A tyrosine projects from a loop of small ribosomal subunit protein bS6 of an Omnitrophica bacterium, beside the strands that form most of this nanobody's site. Every structure and binding outcome here comes from computation, not experiment.

Target: MKKYEAMFIVKPDMGKDELKKTEDSIGETITKNKGKVEKCEQWGRRRLAYPIKRYMDGEYYLYEFEIEPGSISSITSSYKLNENILRVLVIAREG

Starting nanobody: QVQLVESGGGLVQAGGSLRLSCAASGNLRYVLGVGWYRQTPGSQRELVATIESDGNSFAGNTNYVDSVKGRFTISGDNAKNTVYLQMSSLKPEDTAVYYCNLAKLDLRGPTILHYWGQGTQVTVSS

Structure prediction before any mutation:
């Protein structure tokens, strides 16, 4: 188990049910791969650094979690298939 | 702090090629990506090409403005922390100052920070 941070950028303007489903999917993907979510911090709606799929804004979530390093590619591949997740940036935590 | 140094600009004949480099240094943790912009006098900077970071490297998705698709290629060399813009089939309308921009997360804010280089001139003669 190693500690990670991940920034998730999801589509803006989703309905409450669809957003909840997306948030649940983020956490479930980690736990399904035997990881543990330690913290989720909502940054809110923000301008994208560069436009993604014609979106100018996104909803930003910072997750802190533990998982086996060998599982990172699996969870990243799963997130790429989710149409509501515009981008995921996963970074190993130091210390 | 991040510092960006562009290089590779110059004078080139129409139809020619140039490769621009953007060497990044400083605190490169949490980089979202790099974009190349260009600007002519009296105009706003316009985005030309982007490359996303995939967490540790400049190997993520790329995107281009329509006017350069098929002619320009953005790429990264992670060992050198450098992003390139390979420009081919250059036209006089590509004449501009080209700027490198790096976007990163600042978790302390929390916010997104942008860093700019000083620019490199590209001049394409007929």
């Amino acid at each position: 188990m190693k500690k990670y941070e991940a920034m998730f950028i999801v589509k803006p303007d989703m309905g409450k049910d669809e957003l909840k489903k997306t948030e649940d999917s983020i956490g479930e993907t980690i736990t399904k791969n035997k990881g543990k979510v330690e913290k989720c911090e909502q940054w809110g709606r923000r301008r994208l650094a560069y436009p993604i799929k014609r979106y100018m804004d996104g909803e930003y979530y910072l997750y802190e979690f533990e998982i086996e390093p060998g599982s990172i590619s699996s969870i990243t591949s799963s997130y790429k298939l989710n149409e509501n997740i515009l981008r995921v940036l996963v970074i190993a935590r130091e210390g | 702090q991040v510092q960006l140094v562009e290089s590779g600009g110059g004078l080139v004949q129409a139809g020619g090629s140039l490769r621009l480099s953007c060497a990044a240094s400083g605190n490169l943790r949490y980089v979202l990506g790099v974009g190349w912009y260009r600007q002519t006098p009296g105009s706003q900077r316009e985005l030309v090409a982007t490359i996303e970071s995939d967490g540790n490297s400049f190997a993520g998705n790329t995107n281009y403005v329509d006017s350069v698709k098929g002619r320009f290629t953005i790429s990264g060399d992670n060992a050198k922390n450098t992003v390139y813009l390979q420009m081919s089939s250059l036209k006089p309308e590509d004449t501009a100052v080209y700027y490198c921009n790096l976007a990163k997360l600042d978790l302390r804010g929390p916010t997104i920070l942008h860093y700019w280089g000083q620019g490199t001139q590209v001049t394409v003669s007929s």

That tyrosine is target Tyr50. Numbering runs sequentially along each chain rather than by an antibody scheme, and residues belong to the nanobody unless marked as the target's. Each design is made from, and compared with, the best so far, called the parent.

## Design 1

Problem: Would p.Gly33Pro + p.Leu102Gly outcompete the parent?

Solution: No, it is predicted to lose badly, with no reliable pose. In CDR1, Gly33 makes a backbone hydrogen bond to target Tyr50, which Leu102 in CDR3 only grazes. Proline lacks an amide hydrogen and glycine loosens the backbone, so either replacement could be responsible.

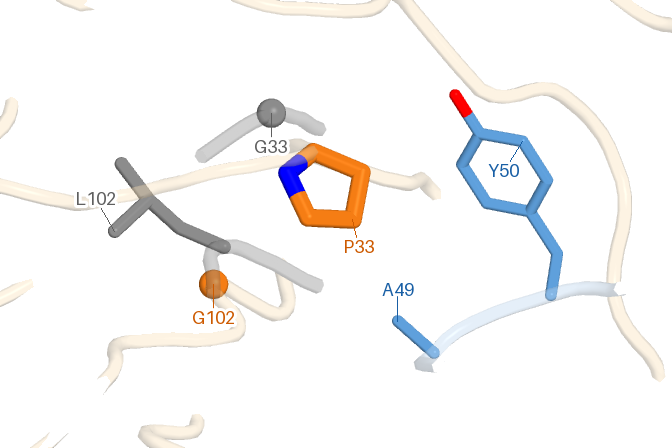
Replacements p.Gly33Pro + p.Leu102Gly near target Ala49 and Tyr50, with old side chains gray, new ones orange and target residues blue. Only one of the repeated predictions is pictured each time, with dashes for its possible hydrogen bonds; the description keeps to bonds found in a majority of the models.

## Design 2

Problem: Does p.Glu52Asp + p.Asp54Phe compromise binding?

Solution: Yes, severely in the prediction, which finds no convincing complex. In CDR2, Glu52 rests against target Arg87, while Asp54 skims target Leu89. The shorter aspartate may lose reach, or the phenylalanine may not fit.

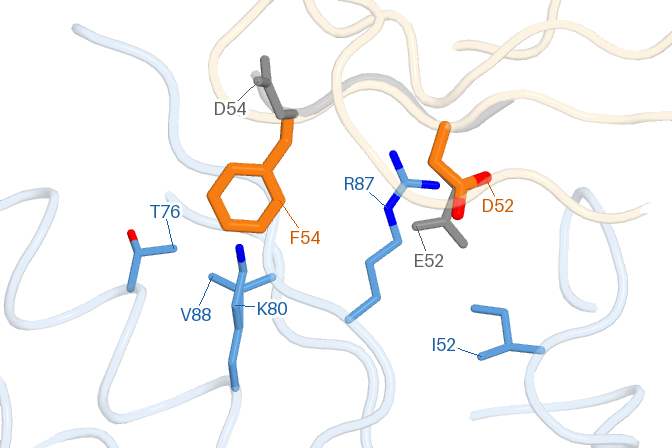
Replacements p.Glu52Asp + p.Asp54Phe, laid onto the parent's pose, near target Ile52, Arg87 and Val88.

## Design 3

Problem: What is the binding outcome of p.Asn101Val?

Solution: A large predicted reduction, without a dependable pose. Asn101 in CDR3 hydrogen-bonds to target Tyr50 through both backbone and side chain. Valine's branched, nonpolar side chain cannot hydrogen-bond, which probably explains the loss.

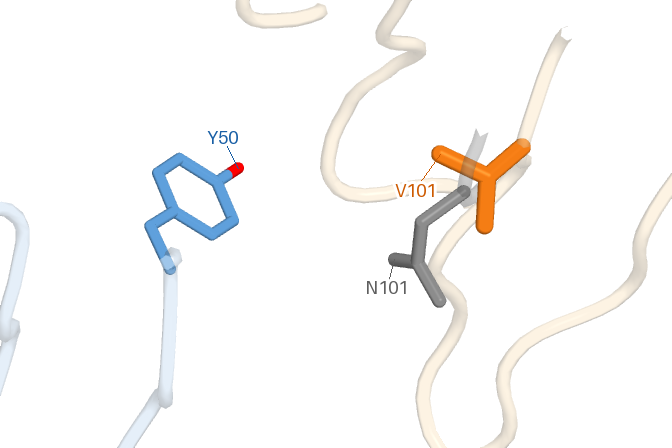
Replacement p.Asn101Val beside target Tyr50.

## Design 4

Problem: Is p.Leu102Tyr expected to keep, gain or lose binding?

Solution: It is expected to lose binding. Either side chain only brushes target Tyr50, so the effect seems indirect. Leu32 and Ile112 gain contact with target Ala49, but Arg29 loses its hydrogen bond to target Ala92, Leu32 leaves target Arg87, and Leu107 leaves target Leu62.

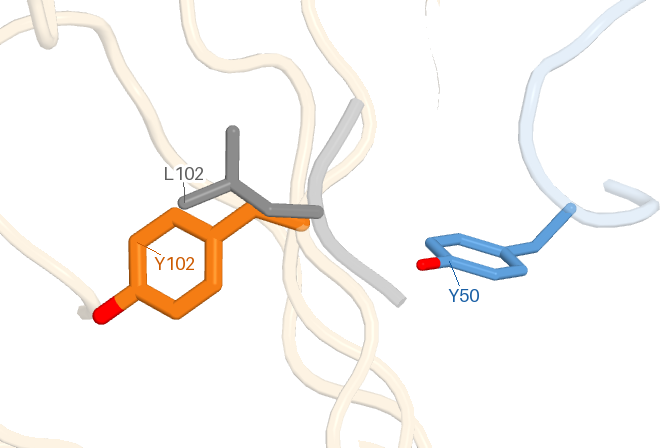
Replacement p.Leu102Tyr beside target Tyr50.

## Design 5

Problem: With p.Asp54Asn + p.Leu107Phe, does the nanobody hold on differently?

Solution: Yes, its modelled hold weakens. Position 54 stays peripheral. Leu107 in CDR3 nestles against target Trp43 and Leu62, whereas phenylalanine, perhaps too bulky, finds no stable contact. Pro110 and Ile112 also lose packing, although Leu32 and Leu105 gain some.

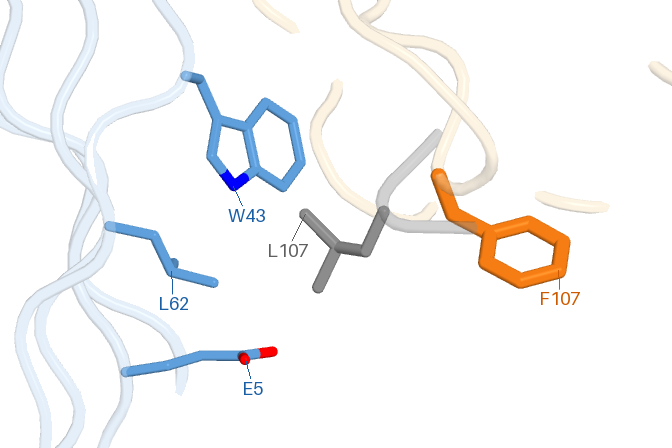
Replacement p.Leu107Phe near target Glu5, Trp43 and Leu62.

## Design 6

Problem: Would p.Ile112Met outcompete the parent?

Solution: No, it is predicted to lose. Ile112 in CDR3 lies against target Tyr60, while methionine meets target Ala49 instead. Framework Leu47 gains target Tyr50, but Leu107 loses target Leu62, suggesting that branched isoleucine seats the loop better.

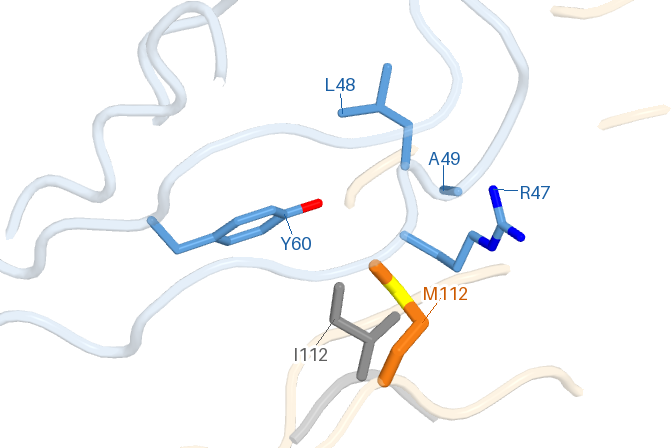
Replacement p.Ile112Met near target Ala49 and Tyr60.

## Design 7

Problem: Does p.Val31Asn + p.Val34Phe compromise binding?

Solution: No, predicted binding roughly matches the parent's, and the parent stays. Both CDR1 positions remain marginal, 31 near target Leu89 and 34 near target Tyr50, which may explain the tolerance.

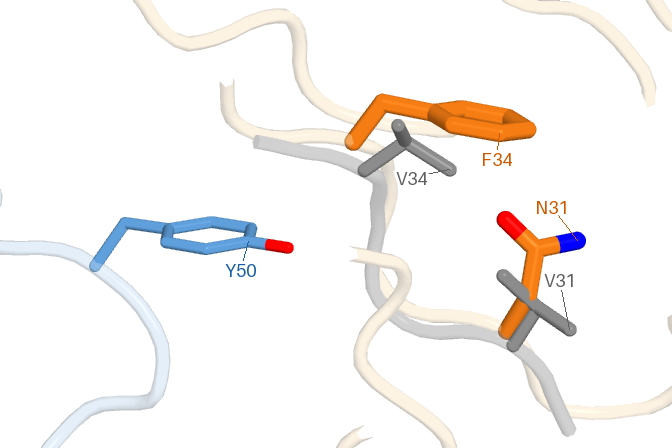
Replacements p.Val31Asn + p.Val34Phe with target Tyr50.

## Design 8

Problem: What is the binding outcome of p.Gly55Pro + p.Leu107Ile?

Solution: A computed reduction. Proline in CDR2 settles against target Leu89, which glycine only skimmed. However, Ile107 loses leucine's contacts with target Trp43 and Leu62, and Arg29 loses its salt bridge to target Glu94. Shape may matter at 107, though neither replacement is tested alone.

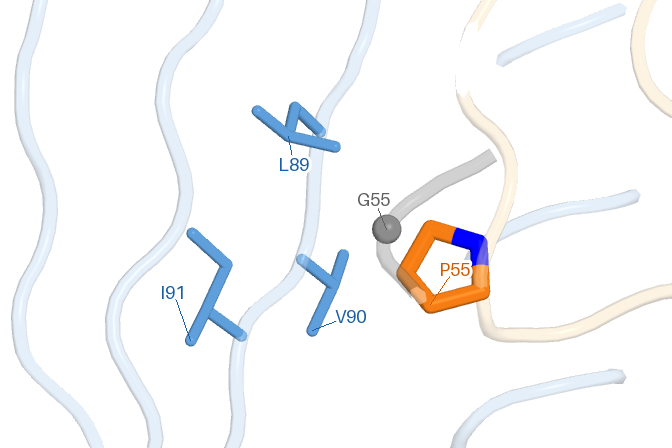
Replacement p.Gly55Pro near target Leu89, Val90 and Ile91.

## Design 9

Problem: Should we expect p.Arg29Leu + p.Leu107Ile to keep, gain or lose binding?

Solution: A loss is expected. Arg29 in CDR1 pairs with target Glu94 and hydrogen-bonds to the backbone of target Ala92, and a leucine side chain can do neither. Ile107 again lacks a lasting contact, so both replacements may contribute.

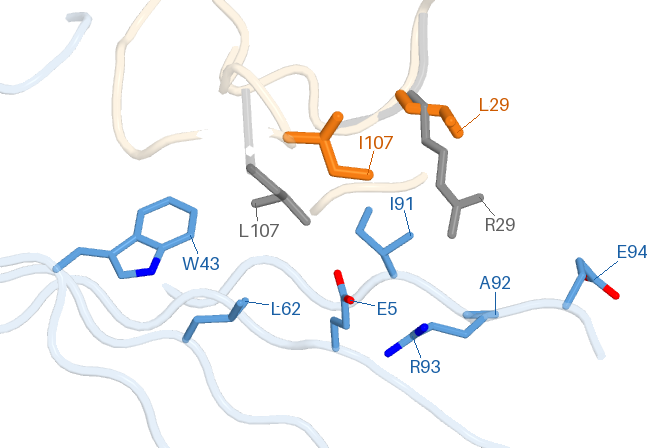
Replacements p.Arg29Leu + p.Leu107Ile with target Trp43, Leu62, Ala92 and Glu94.

## Design 10

Problem: If we swap in p.Thr50Val + p.Ile112Met, does the hold change?

Solution: Yes, it weakens in the model. Valine in CDR2 contacts target Tyr50, as the similarly shaped threonine did. Met112 now reaches target Ala49 and Tyr60, and Leu32 and Pro110 add packing. Yet Leu107 loses target Leu62, as it does with methionine alone, which may be the common cost.

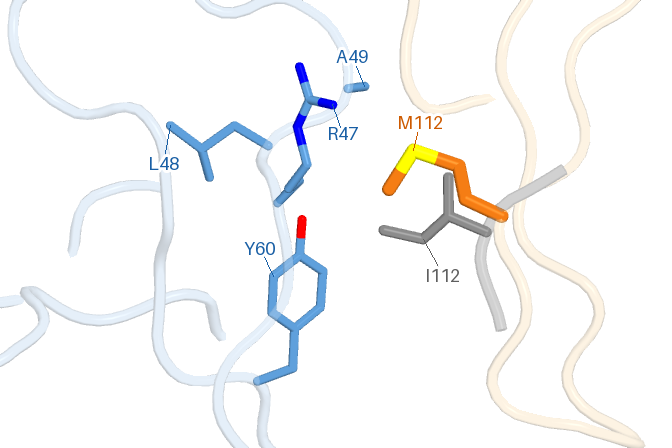
Replacement p.Ile112Met near target Arg47, Ala49 and Tyr60.

## Design 11

Problem: Would p.Val34Glu + p.Gly55Val outcompete the parent?

Solution: No, it is predicted to fall behind. Position 34 still hardly meets target Tyr50. Val55 gains packing against target Leu89, and Asn56 hydrogen-bonds to the backbone of target Val90. Losses in CDR1 may outweigh these gains: Tyr30 no longer hydrogen-bonds to target Glu5, and Leu32 loses its packing against target Arg87.

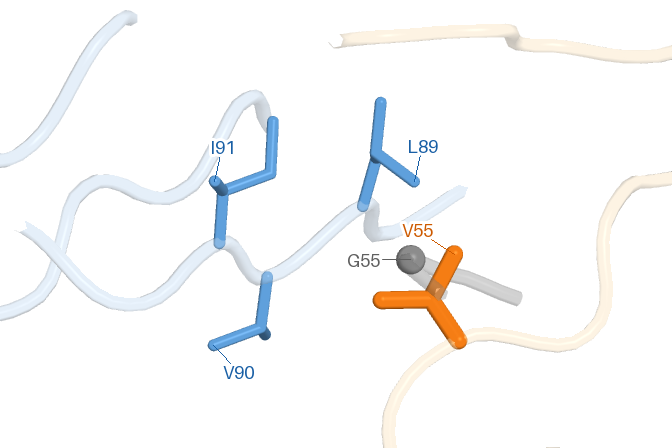
Replacement p.Gly55Val near target Leu89, Val90 and Ile91.

## Design 12

Problem: Does p.Gly35Ser compromise binding?

Solution: Yes, predicted binding falls sharply, and no trustworthy pose emerges. Gly35 in CDR1 makes a backbone hydrogen bond to target Tyr50. Even a small side chain probably crowds this close approach.

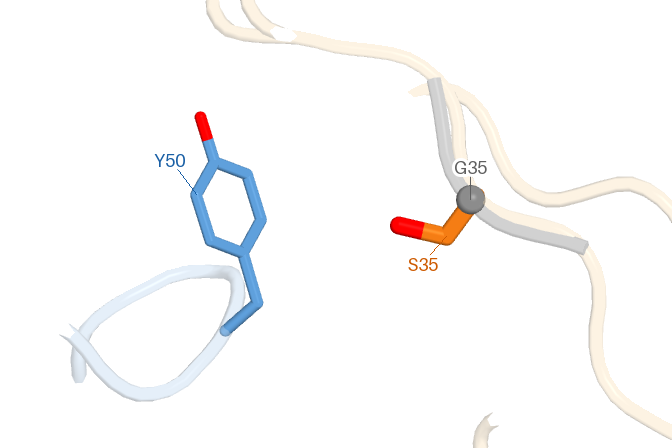
Replacement p.Gly35Ser beside target Tyr50.

## Design 13

Problem: What is the binding outcome of p.Glu52Phe?

Solution: A predicted improvement, and this becomes the parent. Glutamate lay only against target Arg87, while phenylalanine also reaches target Tyr50 and Ile52, apparently filling a nonpolar space. Leu47 gains packing and Ala103 a backbone hydrogen bond, both with target Tyr50. In exchange, Tyr37 leaves that tyrosine and Arg29 loses its salt bridge.

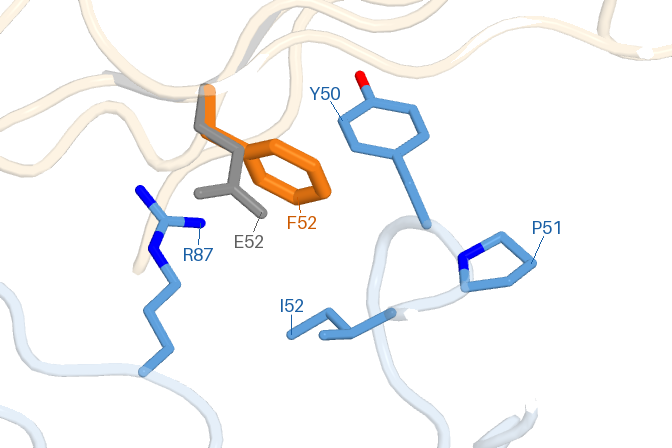
Replacement p.Glu52Phe among target Tyr50, Pro51, Ile52 and Arg87.

## Design 14

Problem: Is p.Val31Ile + p.Pro110Lys expected to keep, gain or lose binding?

Solution: It is expected to gain, and both replacements carry forward. Lys110 in CDR3 preserves proline's contact with target Trp43 and its backbone hydrogen bond to target Arg46, adding packing and a salt bridge with target Glu41. Position 31 stays marginal, so the charge pair is the likelier cause, though it is not isolated.

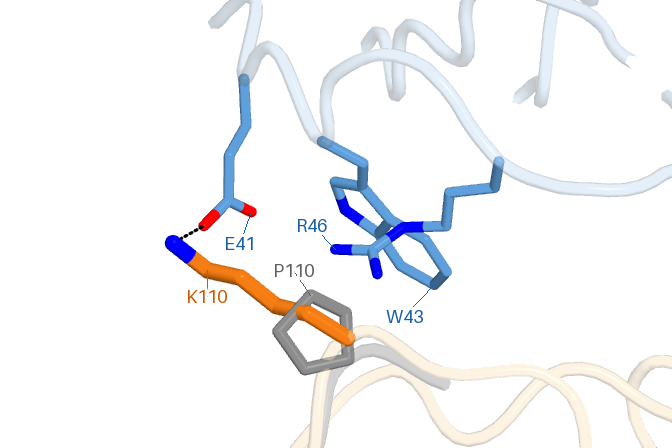
Replacement p.Pro110Lys near target Glu41, Trp43 and Arg46.

## Design 15

Problem: With p.Thr50Val + p.Leu107Asp, does the nanobody hold on differently?

Solution: Yes, its predicted hold is far weaker, with no credible pose. Thr50 adjoins target Tyr50, a contact valine preserved earlier. Suspicion therefore falls on aspartate, which puts a charge where leucine met the nonpolar surface of target Trp43 and Leu62.

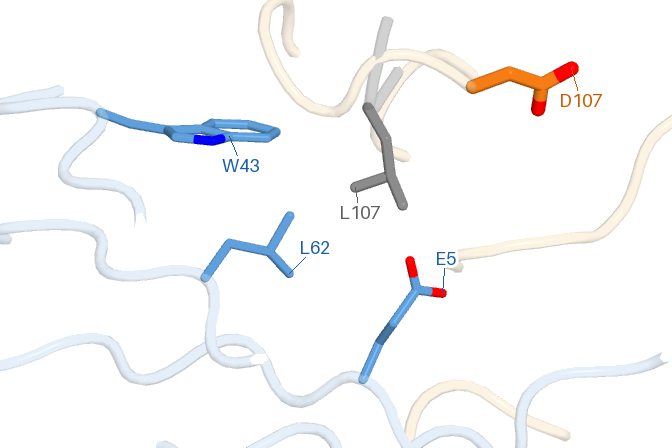
Replacement p.Leu107Asp, laid onto the parent's pose, near target Glu5, Trp43 and Leu62.

## Design 16

Problem: Would p.Ser57Asn + p.Thr111Ser outcompete the parent?

Solution: Yes, it is predicted to, and both replacements are kept. Before and after, position 57 in CDR2 has no stable target contact, and 111 in CDR3 only grazes target Trp43. Arg29 gains packing against target Glu94, and Tyr30 against target Glu5, but the replaced residues' own contacts do not explain the gain.

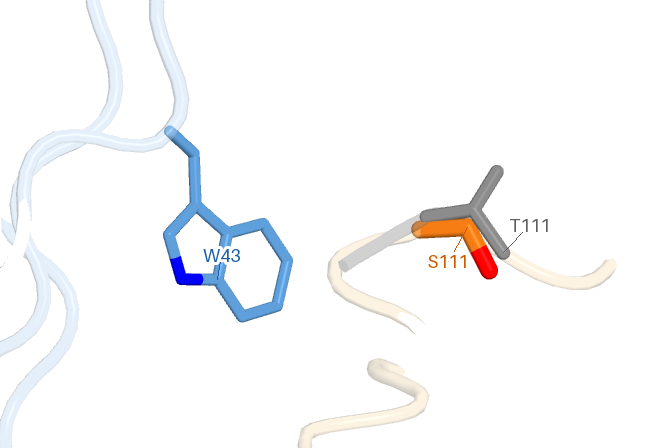
Replacement p.Thr111Ser near target Trp43.

## What the target wants

The best design carries p.Val31Ile + p.Glu52Phe + p.Ser57Asn + p.Pro110Lys + p.Thr111Ser and is predicted to bind far better than the start. Its confidently modelled interface again includes the Arg29 salt bridge and the Tyr37 contact.

Final nanobody: QVQLVESGGGLVQAGGSLRLSCAASGNLRYILGVGWYRQTPGSQRELVATIFSDGNNFAGNTNYVDSVKGRFTISGDNAKNTVYLQMSSLKPEDTAVYYCNLAKLDLRGKSILHYWGQGTQVTVSS

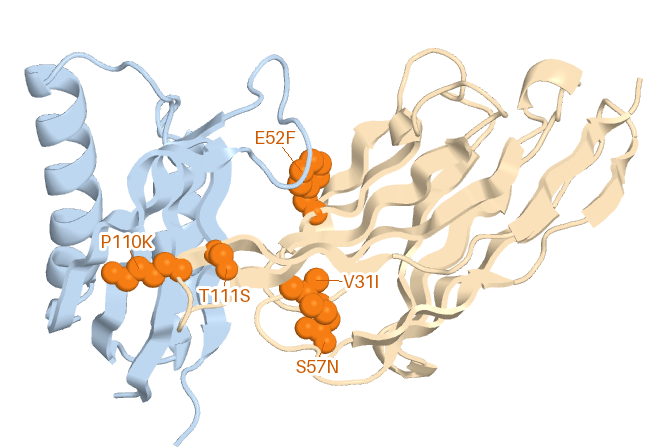
The final complex, with the target pale blue, the nanobody pale orange and side chains that differ from the start as orange spheres.

The predictions favor enclosing target Tyr50, with glycines at 33 and 35, a hydrogen-bonding asparagine at 101 and phenylalanine at 52. Along the strands, they favor Leu107 against target Trp43 and Leu62, Ile112 against target Tyr60, and probably a positive side chain at 110 facing target Glu41. Arg29 and Tyr30 supply polar links to target Glu94 and Glu5.

They disfavor serine at 35, valine at 101, tyrosine at 102 and methionine at 112. Every design replacing Leu107 or Gly55 also fares worse, though always with a second replacement present. Added packing is best avoided where it displaces the contacts that seat CDR1 and CDR3.